The target is a DUF4442 domain-containing protein from Bdellovibrionota, and the sequence used here may be one domain of it. The binder is a 76-residue minibinder with three helices. All structures and binding outcomes below are computed by a structure prediction model; none is measured.

Target sequence: MKFAFNLIDKLMKNPTTMNLMALNKVLTVGIAFNAPHGFKIKEISEDNVRISLPNRKLNHNHLGGIHACAMATVGEYCAGMSLLKTFGASKYRLILSDLHVKYTYQGRSDLEGSCSPRQIDQTAVKKVLETDGKYLQKLETQIRDKNGKDVALVTTTWQLKSWDQVKTLS

Starting binder sequence: SMAAYEREFDAFARELVDEVGPGNMTRTPRLLAALVYLYVAGGENLSDFDLDDDERAKVAELSEVARERLARYRGQ

The predicted pose of the binder on its target:
């Protein structure tokens, strides 16, 4: 498993088209819940994590639009990958503590989530982890359709803990 | 394109999984296939990964087979 984290980190550090393809394949293995949805990371940079949510039957609700929970899932994925891009795959234990979605338009096309890692104040995170042993990071991810229309806003709150502190207690 | 890489990887990984076999160095054959693909097709440096001696030997062994399979897929 250690080499899996090294592979993920290397692919995120140099996110060429080939490396993003490989990253998507690796994460489909690592995050089985996401696999049926067909998510594809299109960009992972210091400024933006962009992940597509395809308009396919497995992602539809009973009315033929994109399922509300599929939007929540890709939003959570964008936010989690923003944290991994910022800190690396193995540095902190990341647990989702809160998920809130405001739906503002019907999803009738492929959708895309966008979350900026710039929302993360790395200095504040490191400082609070040193003093408190945990940090709560809120991240916003905007879901848009193929025409750029805002469809939903996914707000996630993440509990970050240092693995070193966890290992010290065991 | 990403789709072109996906098609090449899927063809490559299917054949490589048959060569890996069950119960060897990894329980996630697709993860190993991804590393071998990046090495063979992408020119990645294996020293950048935290591989032990057994993992490194297995990657080298599979890479010889993988180069032939990739050349065949590409029509070379």
């Amino acid at each position: 498993m250690k080499f899996a984290f090294n592979l993920i980190d290397k692919l995120m550090k140099n996110p060429t088209t080939m490396n993003l393809m490989a990253l998507n394949k690796v994460l489909t293995v690592g995050i089985a819940f996401n696999a049926p949805h067909g998510f594809k990371i299109k960009e992972i940079s210091e400024d933006n994590v962009r992940i597509s949510l395809p308009n396919r039957k497995l992602n539809h609700n009973h009315l033929g639009g994109i399922h509300a929970c599929a939007m929540a899932t890709v939003g959570e994925y964008c936010a989690g990958m923003s944290l991994l891009k910022t800190f690396g795959a193995s540095k902190y234990r990341l647990i989702l503590s809160d998920l809130h979605v405001k739906y503002t338009y019907q999803g009738r096309s492929d959708l895309e989530g966008s979350c900026s890692p710039r929302q993360i104040d790395q200095t504040a995170v490191k400082k609070v982890l040193e003093t408190d042993g945990k940090y709560l990071q809120k991240l916003e991810t905007q879901i848009r359709d193929k025409n750029g229309k805002d469809v939903a806003l996914v707000t996630t709150t993440w509990q970050l803990k240092s693995w070193d502190q966890v290992k010290t207690l065991s | 394109s990403m789709a072109a890489y996906e098609r090449e990887f899927d063809a490559f990984a299917r054949e490589l999984v048959d060569e890996v076999g069950p119960g060897n160095m990894t329980r996630t054959p697709r993860l190993l296939a991804a590393l071998v693909y990046l090495y063979v097709a992408g020119g990645e440096n294996l020293s950048d990964f935290d591989l032990d001696d057994d993992e490194r030997a297995k990657v080298a062994e599979l890479s010889e087979v993988a180069r032939e399979r990739l050349a065949r897929y590409r029509g070379q």

The starting design lays helix 1, helix 2 and the loop after helix 2 against the target; helix 3 makes no steady contact. The target surface is largely helical, mixing hydrophobic residues with lysines. On binder helix 1, M2, Y5 and F9 cover target L20, M21 and their neighbors, while E6 and D10 form salt bridges with target K40 and K25. On helix 2, L31, L35, Y37 and L38 meet target F3, L11, M18, M21, A22 and V26. In the loop, E44 and D48 pair with target K10, F49 rests against N6, L7 and K10, and L51 reaches F3. Each variant below is built on the current lead, which at first is this design.

### Variant 1: V36A

V36 lies on binder helix 2 and has no steady target contact. The mutation trims its side chain to a single methyl group.

Were the binder to take on V36A, the predicted result would be a large loss of binding. The current lead stays the starting design. The model no longer settles on a placement for the binder, and since V36 touches nothing on the target, the contacts do not explain why.

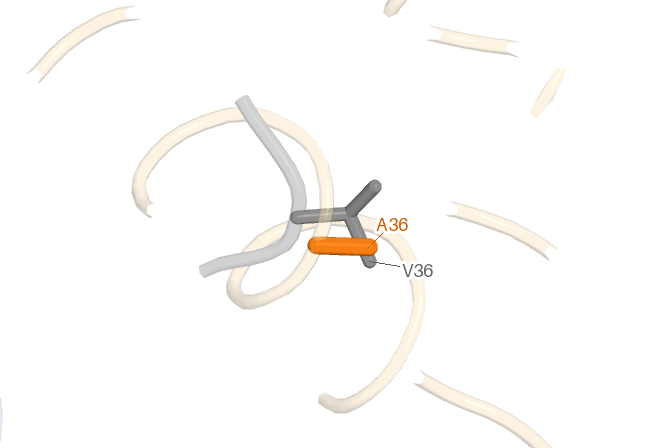
Close-up of binder V36A laid onto the earlier pose, old side chain gray and new one orange; no residue of the blue target is near enough to be drawn. These views use one predicted model apiece and draw its polar contacts as dashes; the description keeps to bonds found in a majority of the models.

### Variant 2: A34V

A34 is on binder helix 2, where its small side chain only grazes target V26. The mutation adds hydrophobic bulk.

It would seem that A34V leaves predicted affinity for the target much higher, and the variant becomes the current lead. V34 now rests against target A22 as well as V26. The likely reason is size: the larger nonpolar side chain covers more of a nonpolar patch.

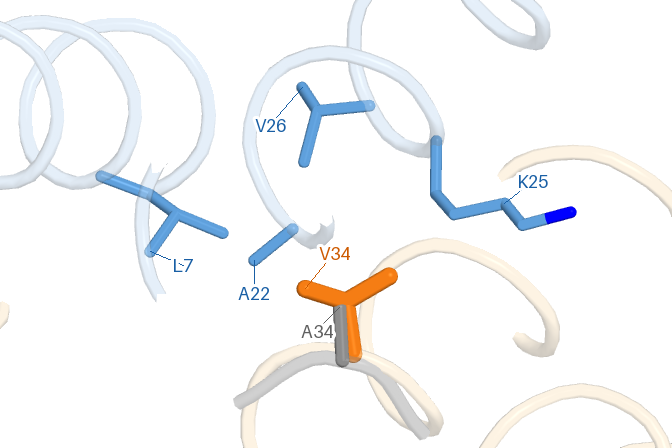
Close-up of binder A34V beside target L7, A22, K25 and V26.

### Variant 3: E6A, F9L, L51I

Three mutations come together. On binder helix 1, E6 forms salt bridges with target K25 and K40, and F9 covers target M21 and K25. In the loop, L51 touches target F3.

Predicted binding to the target is what is examined for the E6A, F9L, L51I variant, and the result is a large loss relative to the current lead, which is kept. No reliable placement remains. Losing the charge of E6 probably hurts beside two lysines, but the three effects cannot be separated.

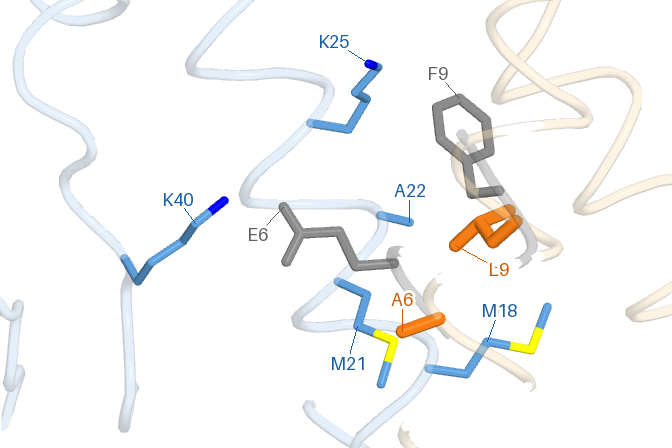
Close-up of binder E6A and F9L near target M18, M21, A22, K25 and K40.

### Variant 4: F9V, D50E

F9 covers target M21 and K25 from helix 1. D50, in the binder's loop, lies only loosely near target K2, F3 and N6. The first mutation removes an aromatic ring; the second lengthens an acid while keeping its charge.

Were the binder to take on F9V and D50E, the predicted result would be a large loss of binding, so the current lead is unchanged. The model finds no dependable pose. The smaller V9 would cover less surface, a plausible cause, though the pair does not isolate it.

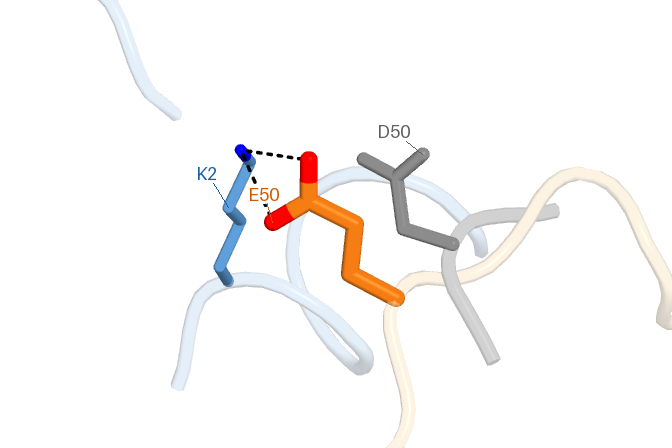
Close-up of binder D50E near target K2.

### Variant 5: L62M

L62 is on binder helix 3, away from the target, and the mutation swaps one nonpolar side chain for another.

It would seem that L62M leaves predicted affinity for the target higher, a plain gain, and the variant becomes the current lead. M62 still has no steady target contact. Elsewhere, M2 gains contact with target K42 while L38 loses target L11. These small shifts do not explain the gain.

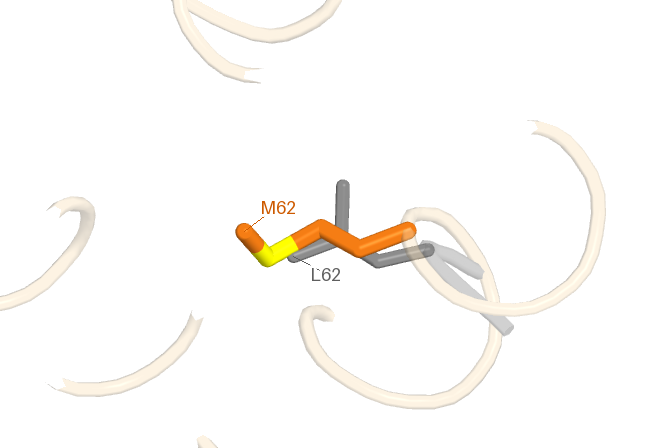
Close-up of binder L62M, with no target residue near enough to be drawn.

### Variant 6: G42E

G42 closes binder helix 2 and lightly brushes target M18. The mutation puts a large, negatively charged side chain where there was none.

Predicted binding to the target is what is examined for the G42E variant, and the result is a large loss relative to the current lead, which stands. E42 still only brushes M18, but M2 gives up target L20, M21 and K42 for T17. A charged group beside a nonpolar methionine may be a poor match.

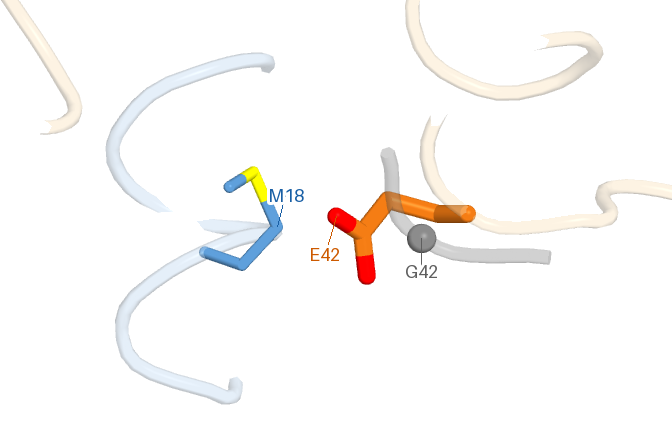
Close-up of binder G42E near target M18.

### Variant 7: F9H

F9 again covers target M21 and K25. The mutation keeps a ring but makes it smaller and more polar.

Were the binder to take on F9H, the predicted result would be a large loss of binding; the current lead remains. H9 keeps M21 but loses K25, and M2 lets go of target L20, M21 and K42. L38 regains target L11. The more polar ring probably suits this partly nonpolar spot less well.

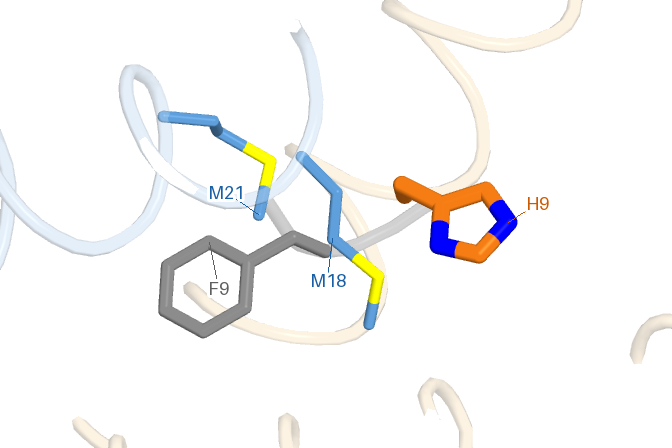
Close-up of binder F9H beside target M18 and M21, with the old binder laid onto the new pose.

### Variant 8: Y37Q

Y37, on binder helix 2, lies against target M18 and M21. The mutation replaces its aromatic ring with a polar, uncharged chain.

It would seem that Y37Q leaves predicted affinity for the target much lower, and the current lead is retained. Q37 has no steady target contact and the whole pose moves: M2 loses target K42, R27 loses V29, and L31 loses M1, while F49 gains F3. The likely reason is the loss of a broad nonpolar surface against two methionines.

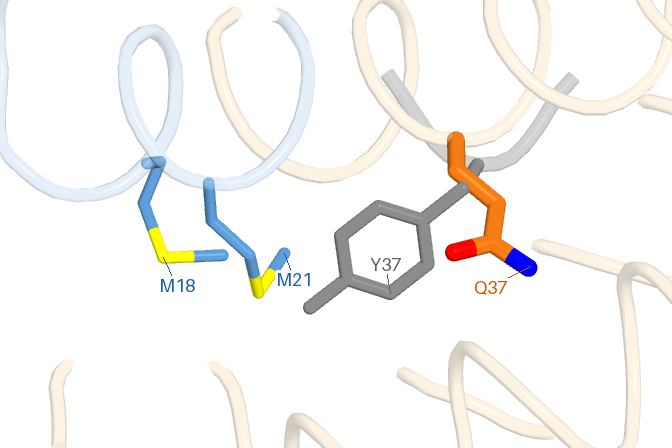
Close-up of binder Y37Q near target M18 and M21.

### Variant 9: E6M, A41V, D50Q

E6 bridges target K25 and K40; A41, on helix 2, brushes target M18; D50 sits loosely by target K2, F3 and N6. Together the mutations remove two negative charges and enlarge one small side chain.

Predicted binding to the target is what is examined for the E6M, A41V, D50Q variant, and the result is a large loss relative to the current lead, which does not change. No trustworthy pose is left. Removing acids near lysines is a likely contributor, but no single mutation can be blamed.

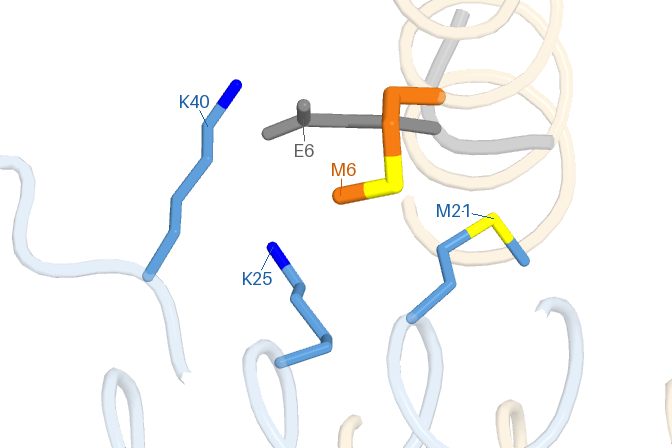
Close-up of binder E6M near target M21, K25 and K40.

### Variant 10: D10S, F49I

D10, on binder helix 1, forms a salt bridge with target K25. F49, in the loop, covers target N6, L7 and K10. One mutation removes a charge, the other an aromatic ring.

Were the binder to take on D10S and F49I, the predicted result would be a large loss of binding, and the current lead is kept. The binder has no settled position. Serine cannot replace the charge pairing with K25, which may matter, but the two changes are not separated.

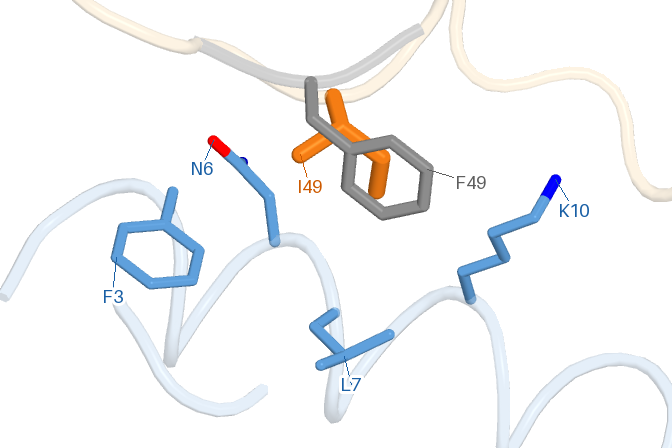
Close-up of binder F49I near target F3, N6, L7 and K10.

### Variant 11: A4D, D50E, R69F

A4, on helix 1, and R69, on helix 3, have no steady target contact. D50 lies loosely near target K2, F3 and N6, and D50E extends its acid.

It would seem that this trio leaves predicted affinity for the target higher, a plain gain, and the variant becomes the current lead. E50 now forms a salt bridge with target K2, probably because the longer acid reaches it; D4 and F69 still touch nothing. L35 gains target L7, and L38 gains L11. How the gain divides among the three is unknown.

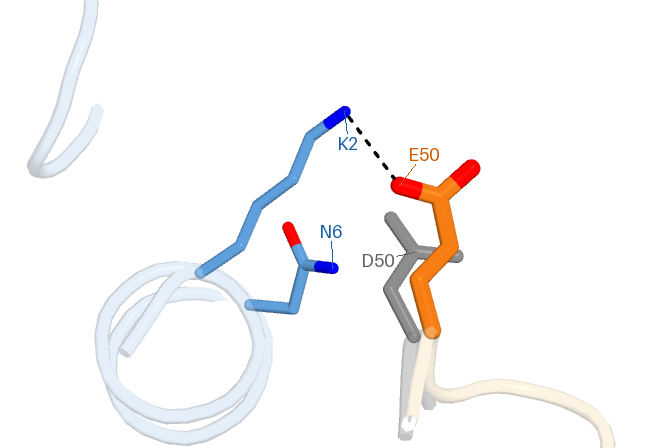
Close-up of binder D50E near target K2 and N6.

### Variant 12: L32Y

L32, on binder helix 2, rests against target F3. The mutation exchanges it for a larger aromatic side chain with a hydroxyl group.

Predicted binding to the target is what is examined for the L32Y variant, and the result is a large loss relative to the current lead, which holds its place. Y32 still meets F3, V34 gains target L7 and L35 gains F3, while R27 loses M1. The contacts do not account for so large a drop; the added bulk may fit badly.

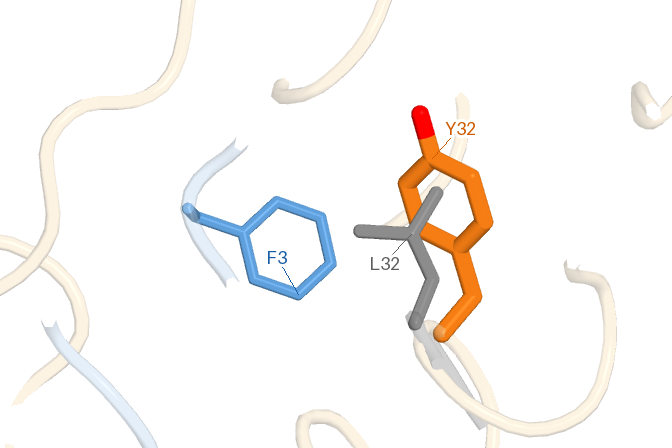
Close-up of binder L32Y beside target F3.

### Variant 13: E6Y, F49L, E50S

E6 bridges target K25 and K40, F49 covers target N6 and L7, and E50 bridges target K2. The mutations remove two acids and one aromatic ring.

Were the binder to take on E6Y, F49L and E50S, the predicted result would be a large loss of binding; the current lead is unchanged. The model offers no firm pose. Lost charge pairing with the lysines is a reasonable suspicion, though the shares of the three remain unknown.

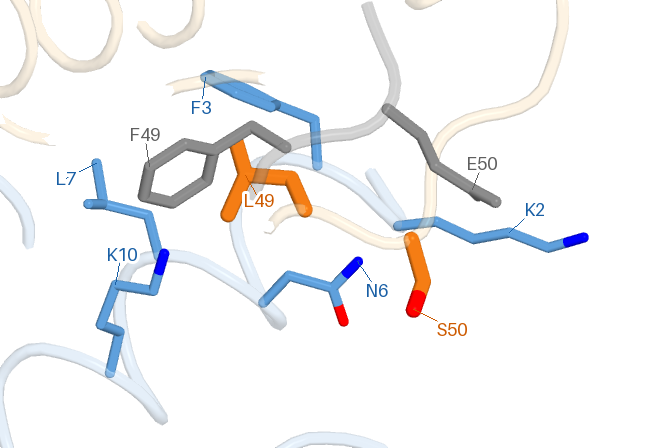
Close-up of binder F49L and E50S near target K2, F3, N6, L7 and K10.

### Variant 14: E19K, V36A

E19, on helix 1, and V36, on helix 2, have no steady target contact. E19K reverses a charge, and V36A returns in a different background.

It would seem that E19K and V36A together leave predicted affinity for the target higher, a plain gain, and the variant becomes the current lead. Neither new residue touches the target, and L35 loses target L7, so the contacts do not explain the gain. V36A alone did badly in the starting design; whether E19K or the changed background makes the difference is not resolved.

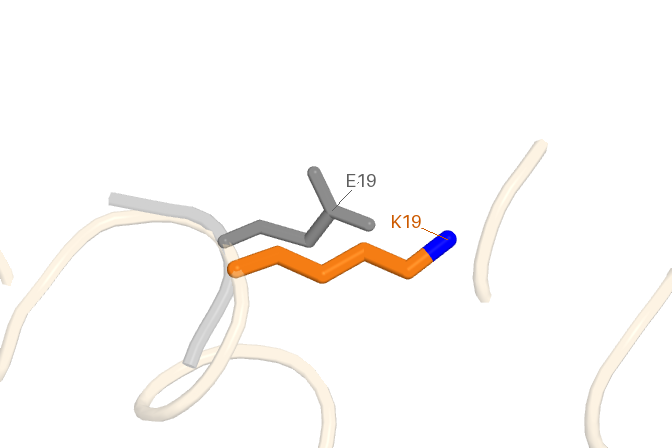
Close-up of binder E19K, with no target residue near enough to be drawn.

### Variant 15: E6R, L32N

E6 bridges target K25 and K40, and L32 rests against target F3. One mutation reverses a charge; the other makes a nonpolar side chain polar.

Predicted binding to the target is what is examined for the E6R, L32N variant, and the result is a large loss relative to the current lead, which stays. No confident placement emerges. An arginine facing two lysines should be repelled, a likely but unisolated cause.

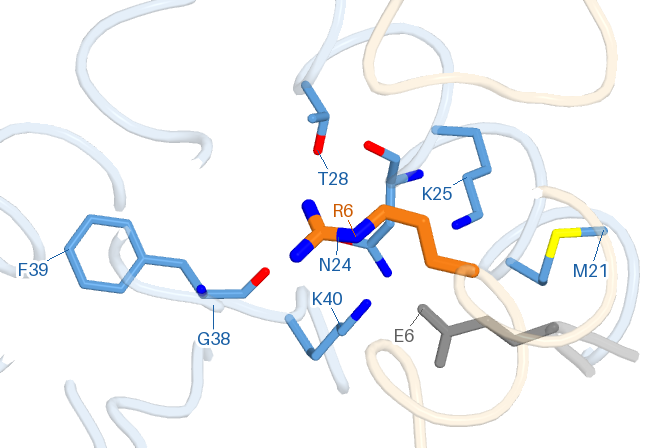
Close-up of binder E6R laid onto the earlier pose, near target M21, N24, K25, T28, G38, F39 and K40.

### Variant 16: F49W

F49, in the binder's loop, now touches target F3, N6, L7 and K10. The mutation installs a larger aromatic side chain.

Were the binder to take on F49W, the predicted result would be a large loss of binding, leaving the current lead in place. W49 keeps F3, N6 and L7 but loses K10, and the pose shifts: M2 loses target L20 and K42, and Y5 loses M18. The extra size probably does not fit without moving the binder.

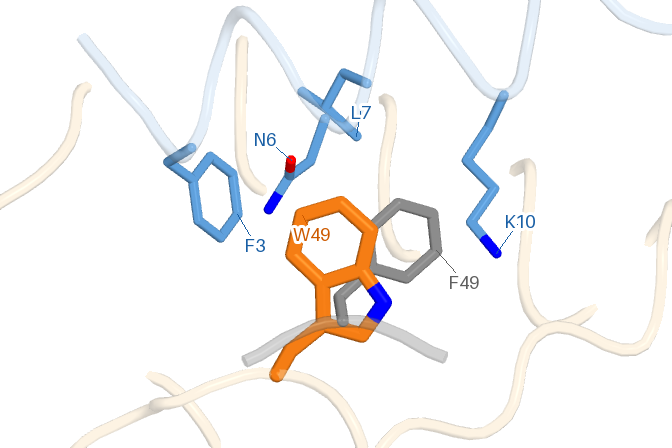
Close-up of binder F49W near target F3, N6, L7 and K10.

### Variant 17: F9Y

F9 covers target M21 and K25. The mutation keeps the aromatic ring and adds a hydroxyl group.

It would seem that F9Y leaves predicted affinity for the target about where it was, so the current lead is kept. Y9 holds both M21 and K25, though E6 loses its packing against K25. Keeping a similar aromatic surface likely explains the tolerance.

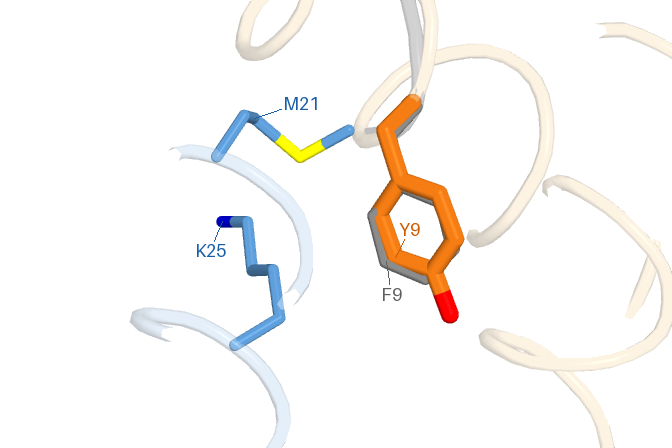
Close-up of binder F9Y beside target M21 and K25.

### The final design and what the target wants

The best design overall is the variant 14 binder, predicted to bind far better than the start. It carries A4D, E19K, A34V, V36A, D50E, L62M and R69F.

Final binder sequence: SMADYEREFDAFARELVDKVGPGNMTRTPRLLAVLAYLYVAGGENLSDFELDDDERAKVAEMSEVAREFLARYRGQ

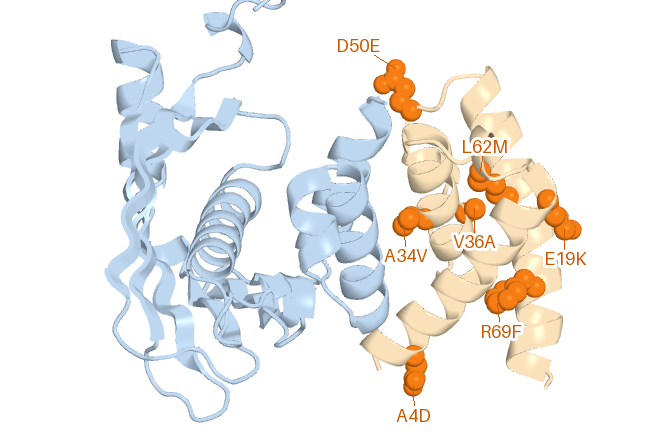
The whole final complex, target pale blue and binder pale orange, with side chains that differ from the start as orange spheres.

The predictions favor nonpolar cover over the target's helices, framed by acids that answer its lysines. On helix 1, position 9 calls for a phenylalanine-like ring: tyrosine is tolerated and histidine is not, while leucine and valine fail only in combinations. Position 6 appears to want an acid for K25 and K40, since every replacement fails, but always alongside other mutations. D10 pairs with K25, and its one replacement is similarly confounded.

On helix 2, valine at 34 is the clearest single gain, filling space by A22 and V26. Position 37 favors tyrosine over glutamine against M18 and M21, position 32 favors leucine over tyrosine by F3, and position 42 favors glycine over glutamate. In the loop, F49 seems closely sized: tryptophan fails alone, isoleucine and leucine only in company. Glutamate at 50 can reach K2, though its own value is unproven. E44 and D48, never varied, pair with K10.

What the predictions advise against is polar or oversized replacements in the nonpolar contacts, and giving up acids near lysines. Gains from residues far from the target, such as L62M, remain unexplained and are best treated as specific to this binder.